# A minibinder on the active-site face of thioredoxin

The most distinctive residue of this site was a proline, the one held between the two cysteines of thioredoxin's Cys-Gly-Pro-Cys motif, the redox centre of the protein. The target was thioredoxin from a Lentisphaerota bacterium, and the binder was a small helical protein that covered this proline and the surfaces beside it. Both the structures and the binding outcomes described here were computed; none of them was measured in a laboratory.

Target sequence: MASIKEWDVKSFEEATASGVALVDFFAVWCGPCKMMMSVLEEAVAEFDESQVKVGKINIDECRELAVQYGIRTIPTFILFKDGQVADKLIGVQSRKALTNMIAGALE

Starting binder sequence: GNMLEKAIKKLEKLLKKMEEQGVSEESVKAAIEIIRKIFKEYGLTDKQLELILEIFEEHPDILFYLFEELLNGDTKSLKAFIKSVKAQ

The two are predicted to dock like this:
């Protein structure tokens, strides 16, 4: 079962370099981000750690990543496939939208 | 439109399930009226209402959290949630 890890810049780069990775850009002051944690946890529970690496990036602690990926609204979910951005969802999302995002990358 | 009232009726049904946890019927009705006012204020589209309903049906814990804040007179979290819905 995939689990959600908090990444710094180095672990983000390692996790997103290959395979499928989902990144949740958040901040501790963000109410909707907190609400989405339970949704994200339920969505990623449908997948194994071998299928997708899932992490979250605190935009206040990793500002260069927020700038690099143009994060202007949180939460923002970015899917990486084989080192490249493959999909992006901005704002609160349903569980189904998140599972479809991951499943689409695994095809 | 018509979708707003459909959404409100569904939210009321979800909140009434919380009455098994000691929530009064009057509290549910009061929260529903606050939610209705805020939904009208932000001018939600049918798609935005459908997303909100989908999230709350899949995750009643989010609705319950917002409901408890509304009962304490705090609308900030609901408004932030709606802004995040509209950010798409």
């Amino acid at each position: 079962m995939a689990s959600i890890k908090e990444w710094d810049v180095k672990s983000f780069e390692e996790a997103t370099a290959s395979g499928v990775a989902l990144v949740d850009f958040f901040a501790v002051w963000c109410g909707p981000c907190k609400m989405m944690m339970s949704v994200l946890e339920e969505a990623v529970a449908e997948f194994d750690e071998s299928q997708v690496k899932v992490g979250k990036i605190n935009i206040d602690e990793c500002r260069e990543l927020a700038v690099q990926y143009g994060i202007r609204t949180i939460p923002t979910f970015i899917l990486f496939k084989d080192g490249q951005v493959a999909d992006k969802l901005i704002g609160v999302q349903s569980r189904k939208a998140l599972t479809n995002m991951i499943a689409g990358a695994l095809e | 439109g018509n979708m707003l009232e459909k959404a409100i009726k569904k939210l009321e049904k979800l909140l009434k399930k919380m009455e098994e946890q000691g929530v009064s019927e009057e509290s549910v009705k009061a929260a529903i009226e606050i939610i209705r006012k805020i939904f009208k204020e932000y001018g939600l589209t049918d798609k935005q209402l459908e997303l909100i309903l989908e999230i709350f049906e899949e995750h009643p814990d989010i609705l319950f959290y917002l409901f408890e804040e509304l009962l304490n007179g705090d609308t900030k979290s609901l408004k932030a949630f709606i802004k995040s819905v509209k950010a798409q």

On the target, Pro32 began a helical strip that ran through Met35, Met36, Ser38 and Val39 to Glu42. Beside it lay a loop, Gly91 to Ser94, which led into a helix carrying the positively charged Arg95 and Lys96. The binder met this surface with three helices. In the starting model, helix 3 placed Glu54, Ile55 and Glu58 along the target's Val92 to Arg95. Helix 4 set Ile62 and Tyr65 on Met35. Helix 5 laid Ala80, Phe81, Ser84 and Val85 over Pro32, Met35 and Val92. Each mutant below was built on the current lead, meaning the best design up to that point.

## Helix 5 and the C-terminal tail

Tried Gln88→Asn, in the loop after helix 5; binding to the target held steady, per the model. Gln88 had hydrogen-bonded to the backbone of the target's Val92 and to Gln93, and Asn88 did both as well. The two side chains carry the same amide group and differ only in length, which probably explains the tie. The starting design remained the current lead.

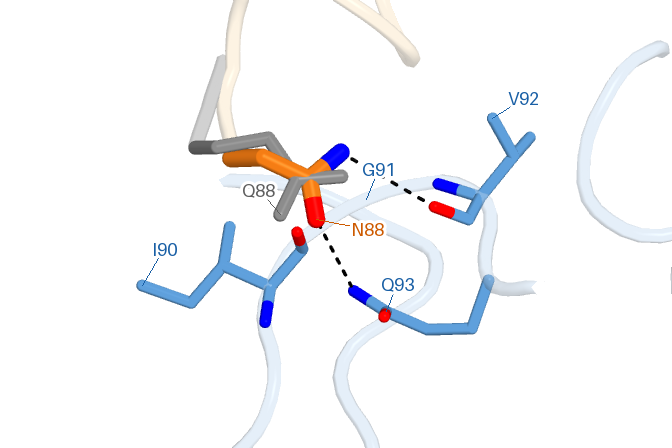
Close-up of Gln88→Asn, with the old side chain in gray, the new one in orange and the target's Ile90, Gly91, Val92 and Gln93 in blue. Each close-up shows one of several predicted models, with close polar atoms joined by dashes; the text goes by what most predictions agree on, which may be fewer bonds.

Carrying Ser77→Glu, at the start of helix 5, the binder was predicted to be stronger than the current lead. Ser77 had only skirted the target's Met35, and Glu77 made equally slight contact with Gly31 and Met35. Elsewhere, the binder's Ile55 gained packing on Met36, while Glu54 lost its hydrogen bond to Ser94. These small changes did not account for the gain. Glu77 was carried forward in the new current lead.

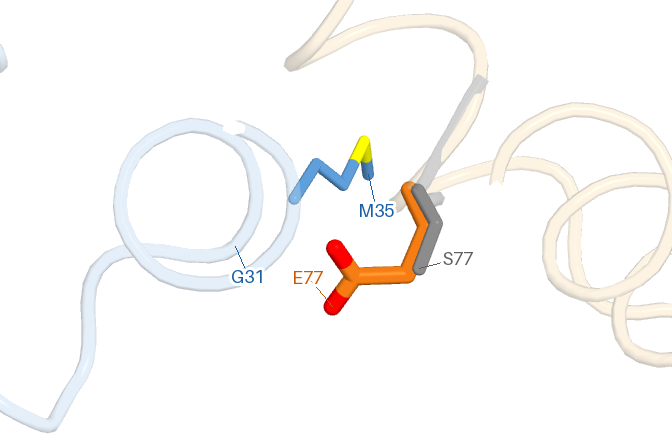
Close-up of Ser77→Glu with the target's Gly31 and Met35.

The predicted affinity of the Tyr65→Ile/Ser84→Phe/Val85→Ile mutant for the target decreased greatly. In the current lead, Tyr65 on helix 4 rested on Met35. On helix 5, Ser84 touched Pro32 and Val92 and hydrogen-bonded to the Val92 backbone, with Val85 also against Val92. The model could not place the mutant reliably, so its new contacts could not be described. Extra bulk at positions 84 and 85 may have crowded the target, but the mutations were not separated. The current lead stayed as it was.

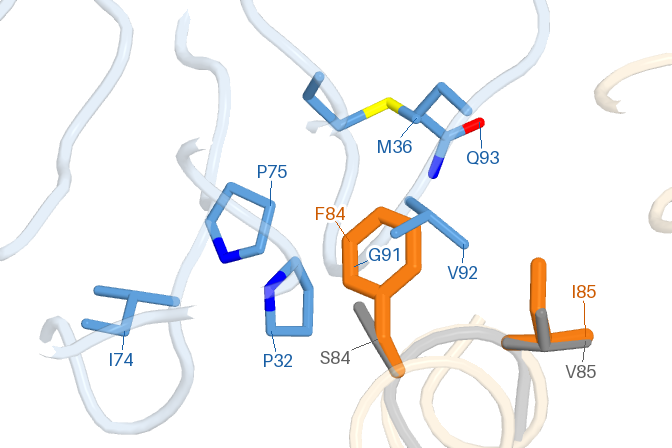
Close-up of Ser84→Phe and Val85→Ile, laid onto the earlier design's pose, with the target's Pro32, Met36, Ile74, Pro75, Gly91, Val92 and Gln93.

One change was made to the binder, Gln88→Asn again, this time alongside Glu77. The predicted outcome for binding was no real change. Gln88 now hydrogen-bonded only to the target's Gln93 in the model, whereas Asn88 reached both Gln93 and the backbone of Val92. The additional hydrogen bond brought no predicted benefit, perhaps because a polar contact at the tail counted for little. Gln88 was kept.

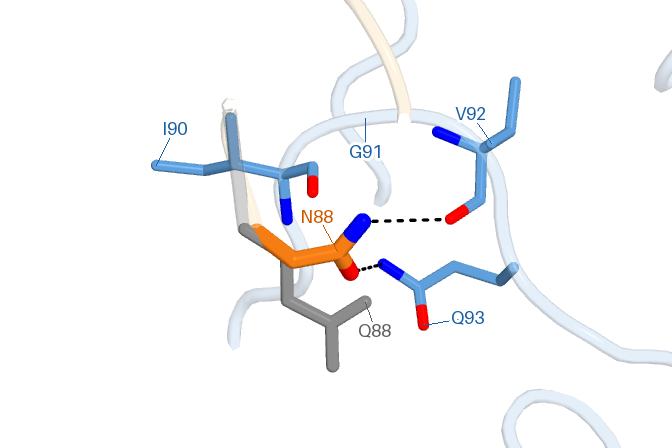
Close-up of Gln88→Asn in the Glu77 background, with the target's Ile90, Gly91, Val92 and Gln93.

## The turn between helices 3 and 4

In the His59→Asn/Asp61→Glu/Ala80→Glu mutant, the binder's predicted hold on the target was stronger. His59, in the turn, had packed on Val39 and Glu42 and hydrogen-bonded to Glu42; Asn59 kept the hydrogen bond and the Val39 packing. Glu61 kept Asp61's hydrogen bond to Ser38, although its negative charge lay close to that of Glu42. On helix 5, Glu80 still packed on Pro32, as Ala80 had.

Nearby, Glu54 regained its hydrogen bond to Ser94. Glu58 exchanged a salt bridge with Arg95 for packing on that residue and a hydrogen bond to its backbone. Leu51 lost packing on Ser94, and Ile55 lost packing on Met36. The contacts did not show which mutation mattered most. All three were carried forward together in the new current lead.

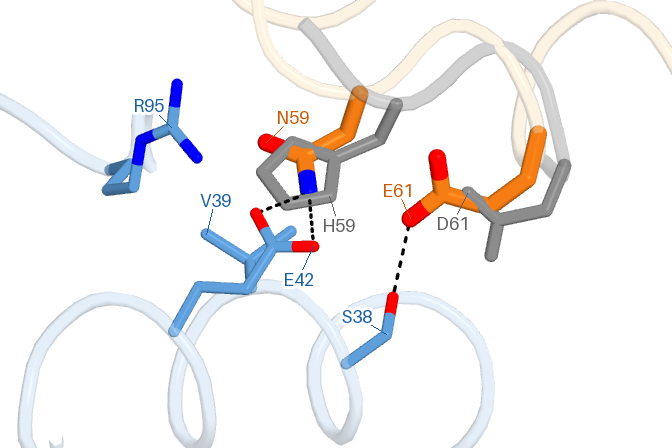
Close-up of His59→Asn and Asp61→Glu with the target's Ser38, Val39, Glu42 and Arg95.

The predicted affinity class for Glu58→Gln, near the end of helix 3, was compromised. Glu58 had packed on Arg95 and hydrogen-bonded to the backbone of Arg95 and Lys96. Gln58 kept all of this and added a hydrogen bond from its own backbone to Arg95. What it lacked was the negative charge, which probably suited a patch holding two positive residues. Glu58 was retained.

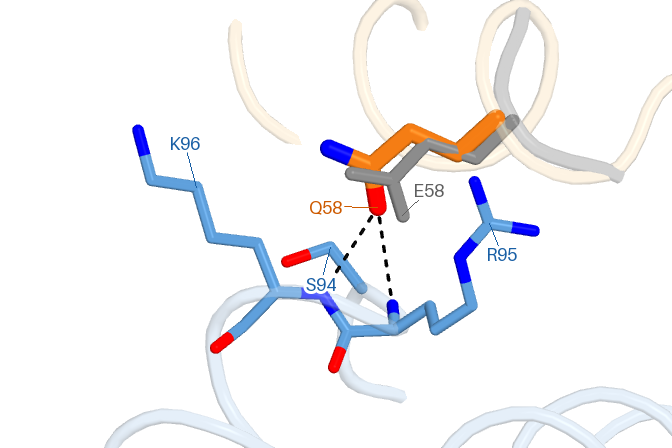
Close-up of Glu58→Gln with the target's Ser94, Arg95 and Lys96.

Tried Lys40→Asn, on helix 2; binding to the target held steady, per the model. Neither side chain had a lasting contact with the target, so the mutation probably left the interface alone. Lys40 stayed in the current lead.

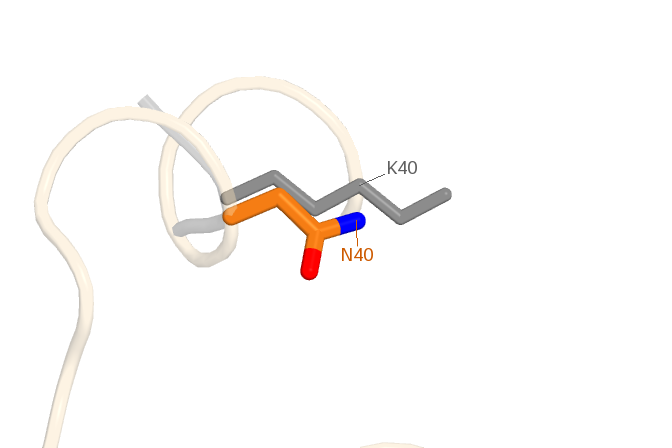
Close-up of Lys40→Asn, with no target residue close enough to be drawn.

## Helix 3 and the hydrophobic centre

Carrying Glu54→Leu/Ile55→Met/Ala87→Ile, the binder was predicted to be far weaker than the current lead. Leu54 still packed on Ser94 but lost Glu54's hydrogen bond to it. Met55 covered the same Val92, Gln93 and Ser94 as Ile55. At the end of helix 5, Ile87 packed on Thr73 and Ile90, which Ala87 had only grazed. Exchanging the charged Glu54 for a greasy side chain may have contributed, but the three effects could not be told apart. The current lead was unchanged.

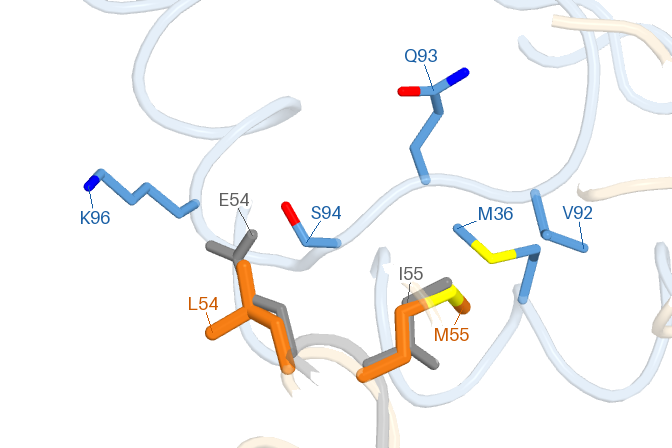
Close-up of Ile55→Met and Glu54→Leu with the target's Met36, Val92, Gln93, Ser94 and Lys96.

The predicted affinity of the Leu51→Tyr/Glu80→Tyr/Val85→Tyr mutant for the target decreased greatly. Leu51 had lain at the edge of Val92 and Ser94, Glu80 against Pro32, and Val85 against Val92. No trustworthy arrangement emerged for the mutant. Three large aromatic rings were probably too much for a closely fitted surface, though any one of them might have been enough. None was adopted.

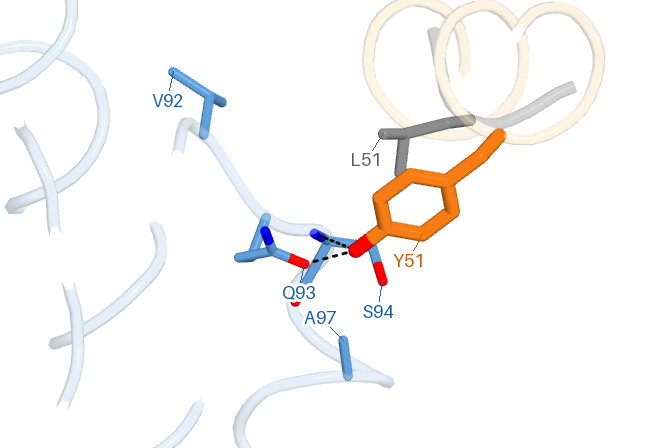
Close-up of Leu51→Tyr with the target's Val92, Gln93, Ser94 and Ala97.

One change was made to the binder, Ile62→Phe, on helix 4. The predicted outcome for binding was a steep decline. Ile62 had packed on Met35, in the middle of the target's helical strip. With Phe62 the model no longer settled on a dependable pose. As this was a single mutation, the loss belonged to position 62, and the larger aromatic side chain probably did not fit there. Ile62 stayed.

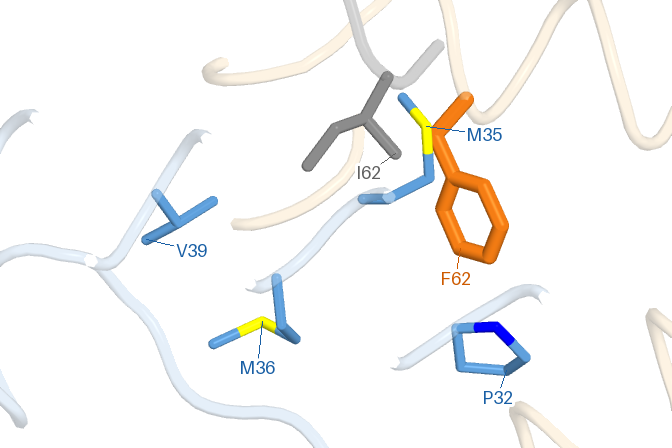
Close-up of Ile62→Phe with the target's Pro32, Met35, Met36 and Val39.

## The tail and helix 3 revisited

In the Gln88→Ala mutant, the binder's predicted hold on the target was essentially unchanged. Gln88 had hydrogen-bonded to the Val92 backbone in the current lead. Ala88 could not, and only brushed Ile90, Val92 and Gln93. That hydrogen bond therefore seemed to add little to the predicted binding. Gln88 was kept.

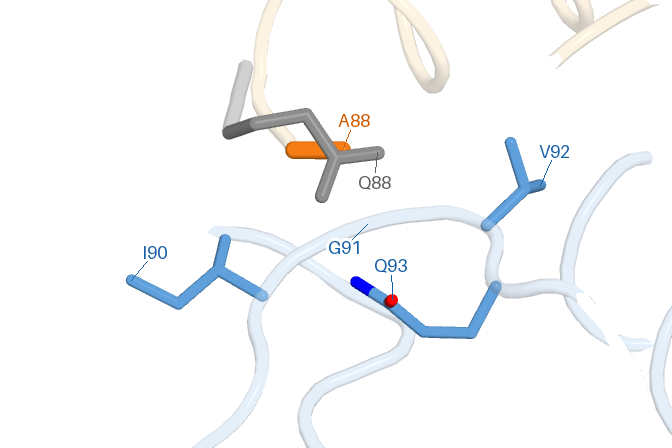
Close-up of Gln88→Ala with the target's Ile90, Gly91, Val92 and Gln93.

The predicted affinity class for Ile55→Leu, on helix 3, was compromised. Ile55 had packed on Val92, Gln93 and Ser94, while Leu55 turned to Val39 and Val92. Leu51 gained packing on Ser94, Glu58 formed a salt bridge with Arg95, and the backbones of Ser84 and Val92 hydrogen-bonded. In exchange, Glu54 lost its hydrogen bond to Ser94, and Glu58 lost its packing on Arg95 and its hydrogen bond to that residue's backbone. The two side chains are equally greasy and equal in size, so the difference probably lay in their shape. Ile55 was retained.

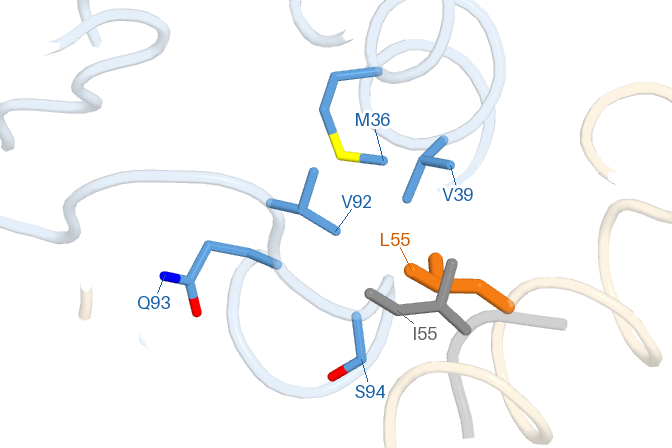
Close-up of Ile55→Leu with the target's Met36, Val39, Val92, Gln93 and Ser94.

Tried Glu54→His/Ala87→Ile/Gln88→Tyr; binding to the target dropped sharply, per the model. Glu54 had packed on and hydrogen-bonded to Ser94, Ala87 had sat lightly by Thr73 and Ile90, and Gln88 had held the Val92 backbone. The mutant's pose was too uncertain to read. Smaller side chains had been tolerated at position 88, so the bulk of Tyr88 may have hurt, but the other two mutations could equally have been responsible. The current lead stood.

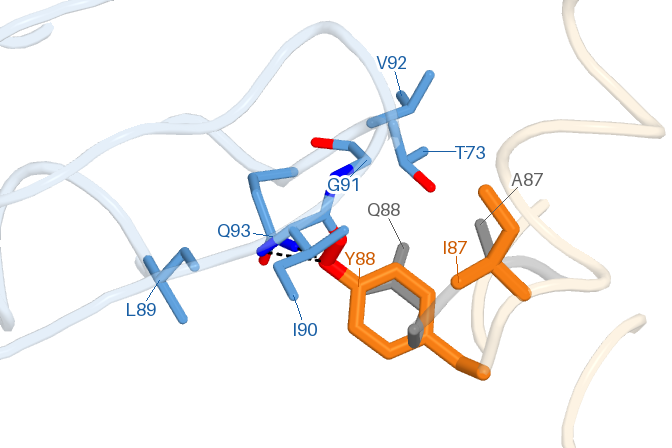
Close-up of Gln88→Tyr and Ala87→Ile with the target's Thr73, Leu89, Ile90, Gly91, Val92 and Gln93.

## Position 84, facing Pro32 and Val92

Carrying Ser84→Tyr, the binder was predicted to be far weaker than the current lead. Ser84 was small enough to touch both Pro32 and Val92 while hydrogen-bonding to the Val92 backbone. The model found no convincing placement for Tyr84. This was a single mutation, and the ring was probably too large for the space. Ser84 stayed.

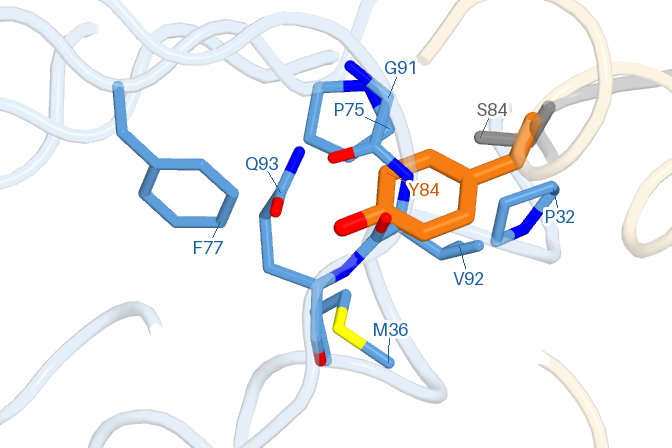
Close-up of Ser84→Tyr, laid onto the earlier design's pose, with the target's Pro32, Met36, Pro75, Phe77, Gly91, Val92 and Gln93.

The predicted affinity of the Tyr65→Met/Ser84→Thr/Ala87→Lys mutant for the target decreased. Met65 still packed on Met35. Thr84 packed on Pro32, Gly91 and Val92 but lost Ser84's hydrogen bond to the Val92 backbone, and Lys87 packed on Thr73. Ile55 gained Met36, Gln88 gained packing on Ile90 and Gly91, and Glu61 lost its hydrogen bond to Ser38. The lost polar contacts may have outweighed the added packing, but no single mutation could be blamed. The current lead was unchanged.

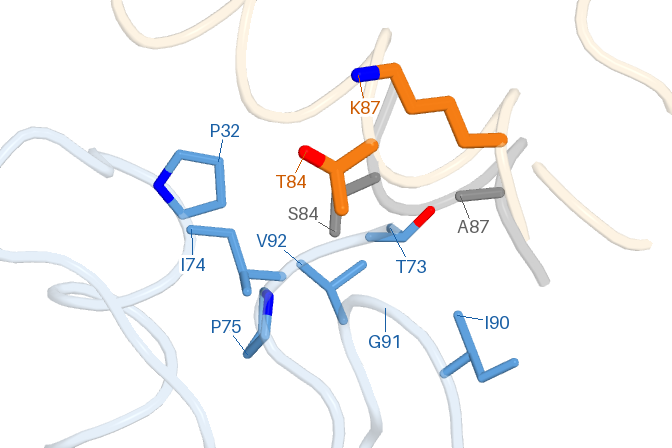
Close-up of Ser84→Thr and Ala87→Lys with the target's Pro32, Thr73, Ile74, Pro75, Ile90, Gly91 and Val92.

One change was made to the binder, Ser84→Leu. The predicted outcome for binding was a steep decline. Leu84 still packed on Pro32 and Val92, yet as a hydrocarbon side chain it could not replace the hydrogen bond to the Val92 backbone. Gln88 gained packing on Gly91 and Val92, and Glu61 lost its hydrogen bond to Ser38. The loss of polarity at position 84, together with the added size, probably explained the result. Ser84 was kept.

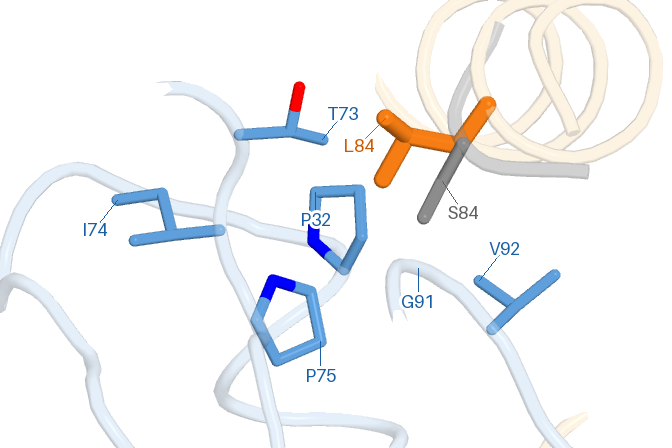
Close-up of Ser84→Leu with the target's Pro32, Thr73, Ile74, Pro75, Gly91 and Val92.

## Across all three helices

In the Glu58→Tyr/Tyr65→Leu/Ala87→Phe mutant, the binder's predicted hold on the target was far weaker. Glu58 had served Arg95 and Lys96, Tyr65 had rested on Met35, and Ala87 had lain close to Thr73 and Ile90. The mutant had no reliable pose. Losing the negative charge beside Arg95 probably did harm, though its share could not be separated from the rest. The current lead stayed.

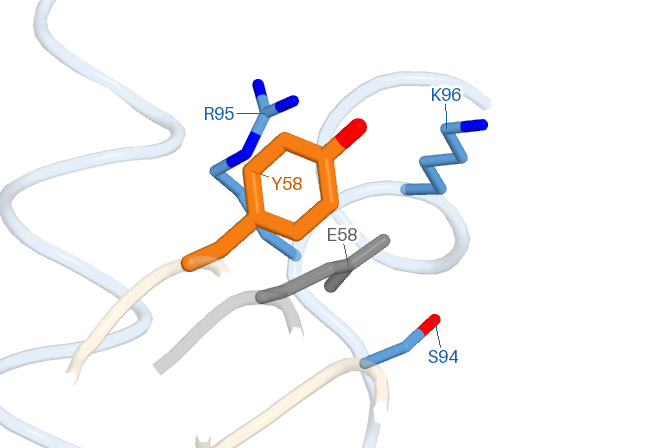
Close-up of Glu58→Tyr with the target's Ser94, Arg95 and Lys96.

The predicted affinity class for Ile55→Ala/Ile62→Asp/Glu77→Ala was severely compromised. Ile55 had covered Val92, Gln93 and Ser94, Ile62 had packed on Met35, and Glu77 had lightly touched Gly31 and Met35. Again the model gave no clear pose. The mutant removed greasy surface at position 55 and put a charge beside Met35, either of which could plausibly have weakened the predicted binding. Nothing was carried forward.

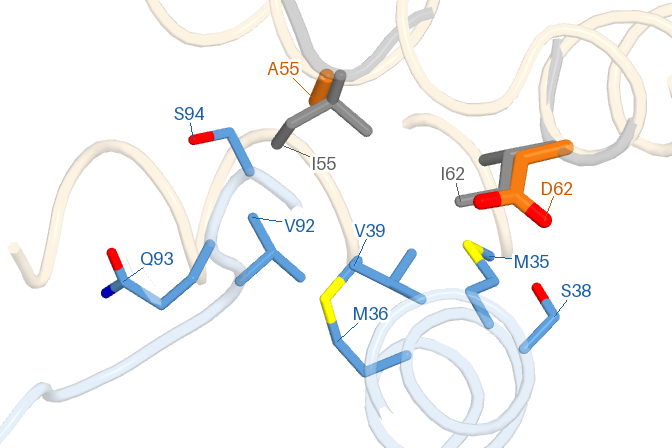
Close-up of Ile55→Ala and Ile62→Asp, laid onto the earlier design's pose, with the target's Met35, Met36, Ser38, Val39, Val92, Gln93 and Ser94.

Tried Leu51→Met, on helix 3; binding to the target dropped, per the model. Leu51 had made only slight contact with Val92 and Ser94, whereas Met51 packed on Gln93. Gln88 also gained a hydrogen bond to the Ile90 backbone. The contacts did not explain the loss. Leu51 stayed.

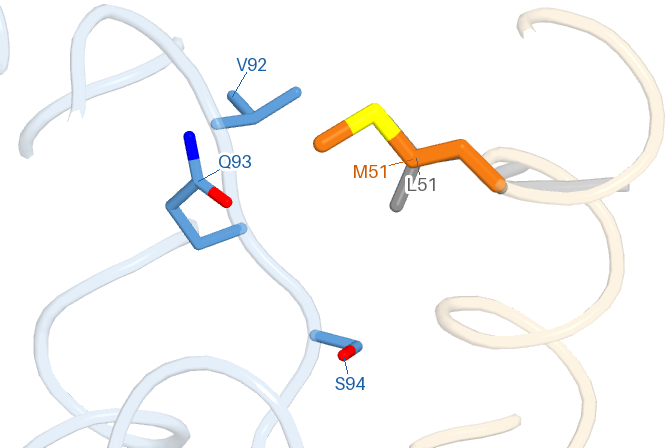
Close-up of Leu51→Met with the target's Val92, Gln93 and Ser94.

## The final lead

The best design overall carried His59→Asn, Asp61→Glu, Ser77→Glu and Ala80→Glu. It was predicted to bind far more strongly than the starting design, and its modelled interface was confident.

Final binder sequence: GNMLEKAIKKLEKLLKKMEEQGVSEESVKAAIEIIRKIFKEYGLTDKQLELILEIFEENPEILFYLFEELLNGDTKELKEFIKSVKAQ

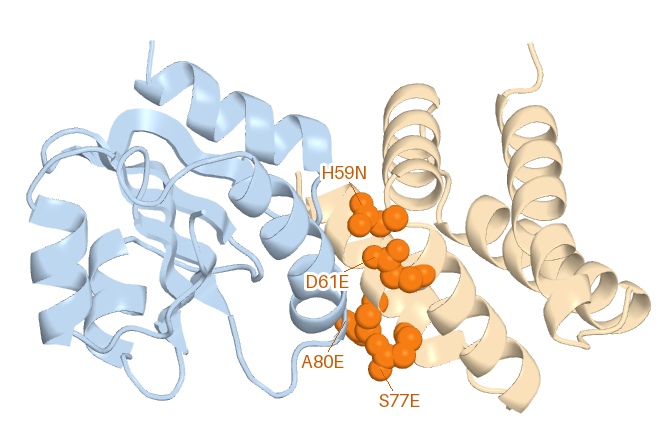
The whole final complex, with the target in pale blue, the binder in pale orange and the side chains that differ from the start as orange spheres.

## What this target wants from a binder

The predictions favored a greasy centre with an acidic rim. Ile62 belonged on Met35, where Phe62 alone was predicted to be very costly. Ile55 suited Val92 to Ser94 better than Leu55. Leu51 was also best left alone, although its contacts did not show why.

Facing Pro32 and Val92, position 84 called for a small polar side chain. Ser84 filled that role, and Tyr84 and Leu84 each brought a large predicted loss. Thr84 was tried only in company, so its own effect stayed open.

Near Arg95 and Lys96, the predictions favored the negative charge of Glu58 over the neutral Gln58. Glu77 helped by itself, for reasons the contacts left unclear. Asn59, Glu61 and Glu80 helped as a group, and their separate shares were unknown.

Position 88 was forgiving: Asn and Ala both matched Gln, so it was a poor place to look for gains. Lys40, away from the interface, was similarly neutral to change. Replacements at positions 54, 65, 85 and 87 appeared only in combinations that were predicted to be weaker, which advised caution there without proving that any one residue was essential. Above all, the predictions advised against forcing large side chains into the close contacts at positions 62 and 84.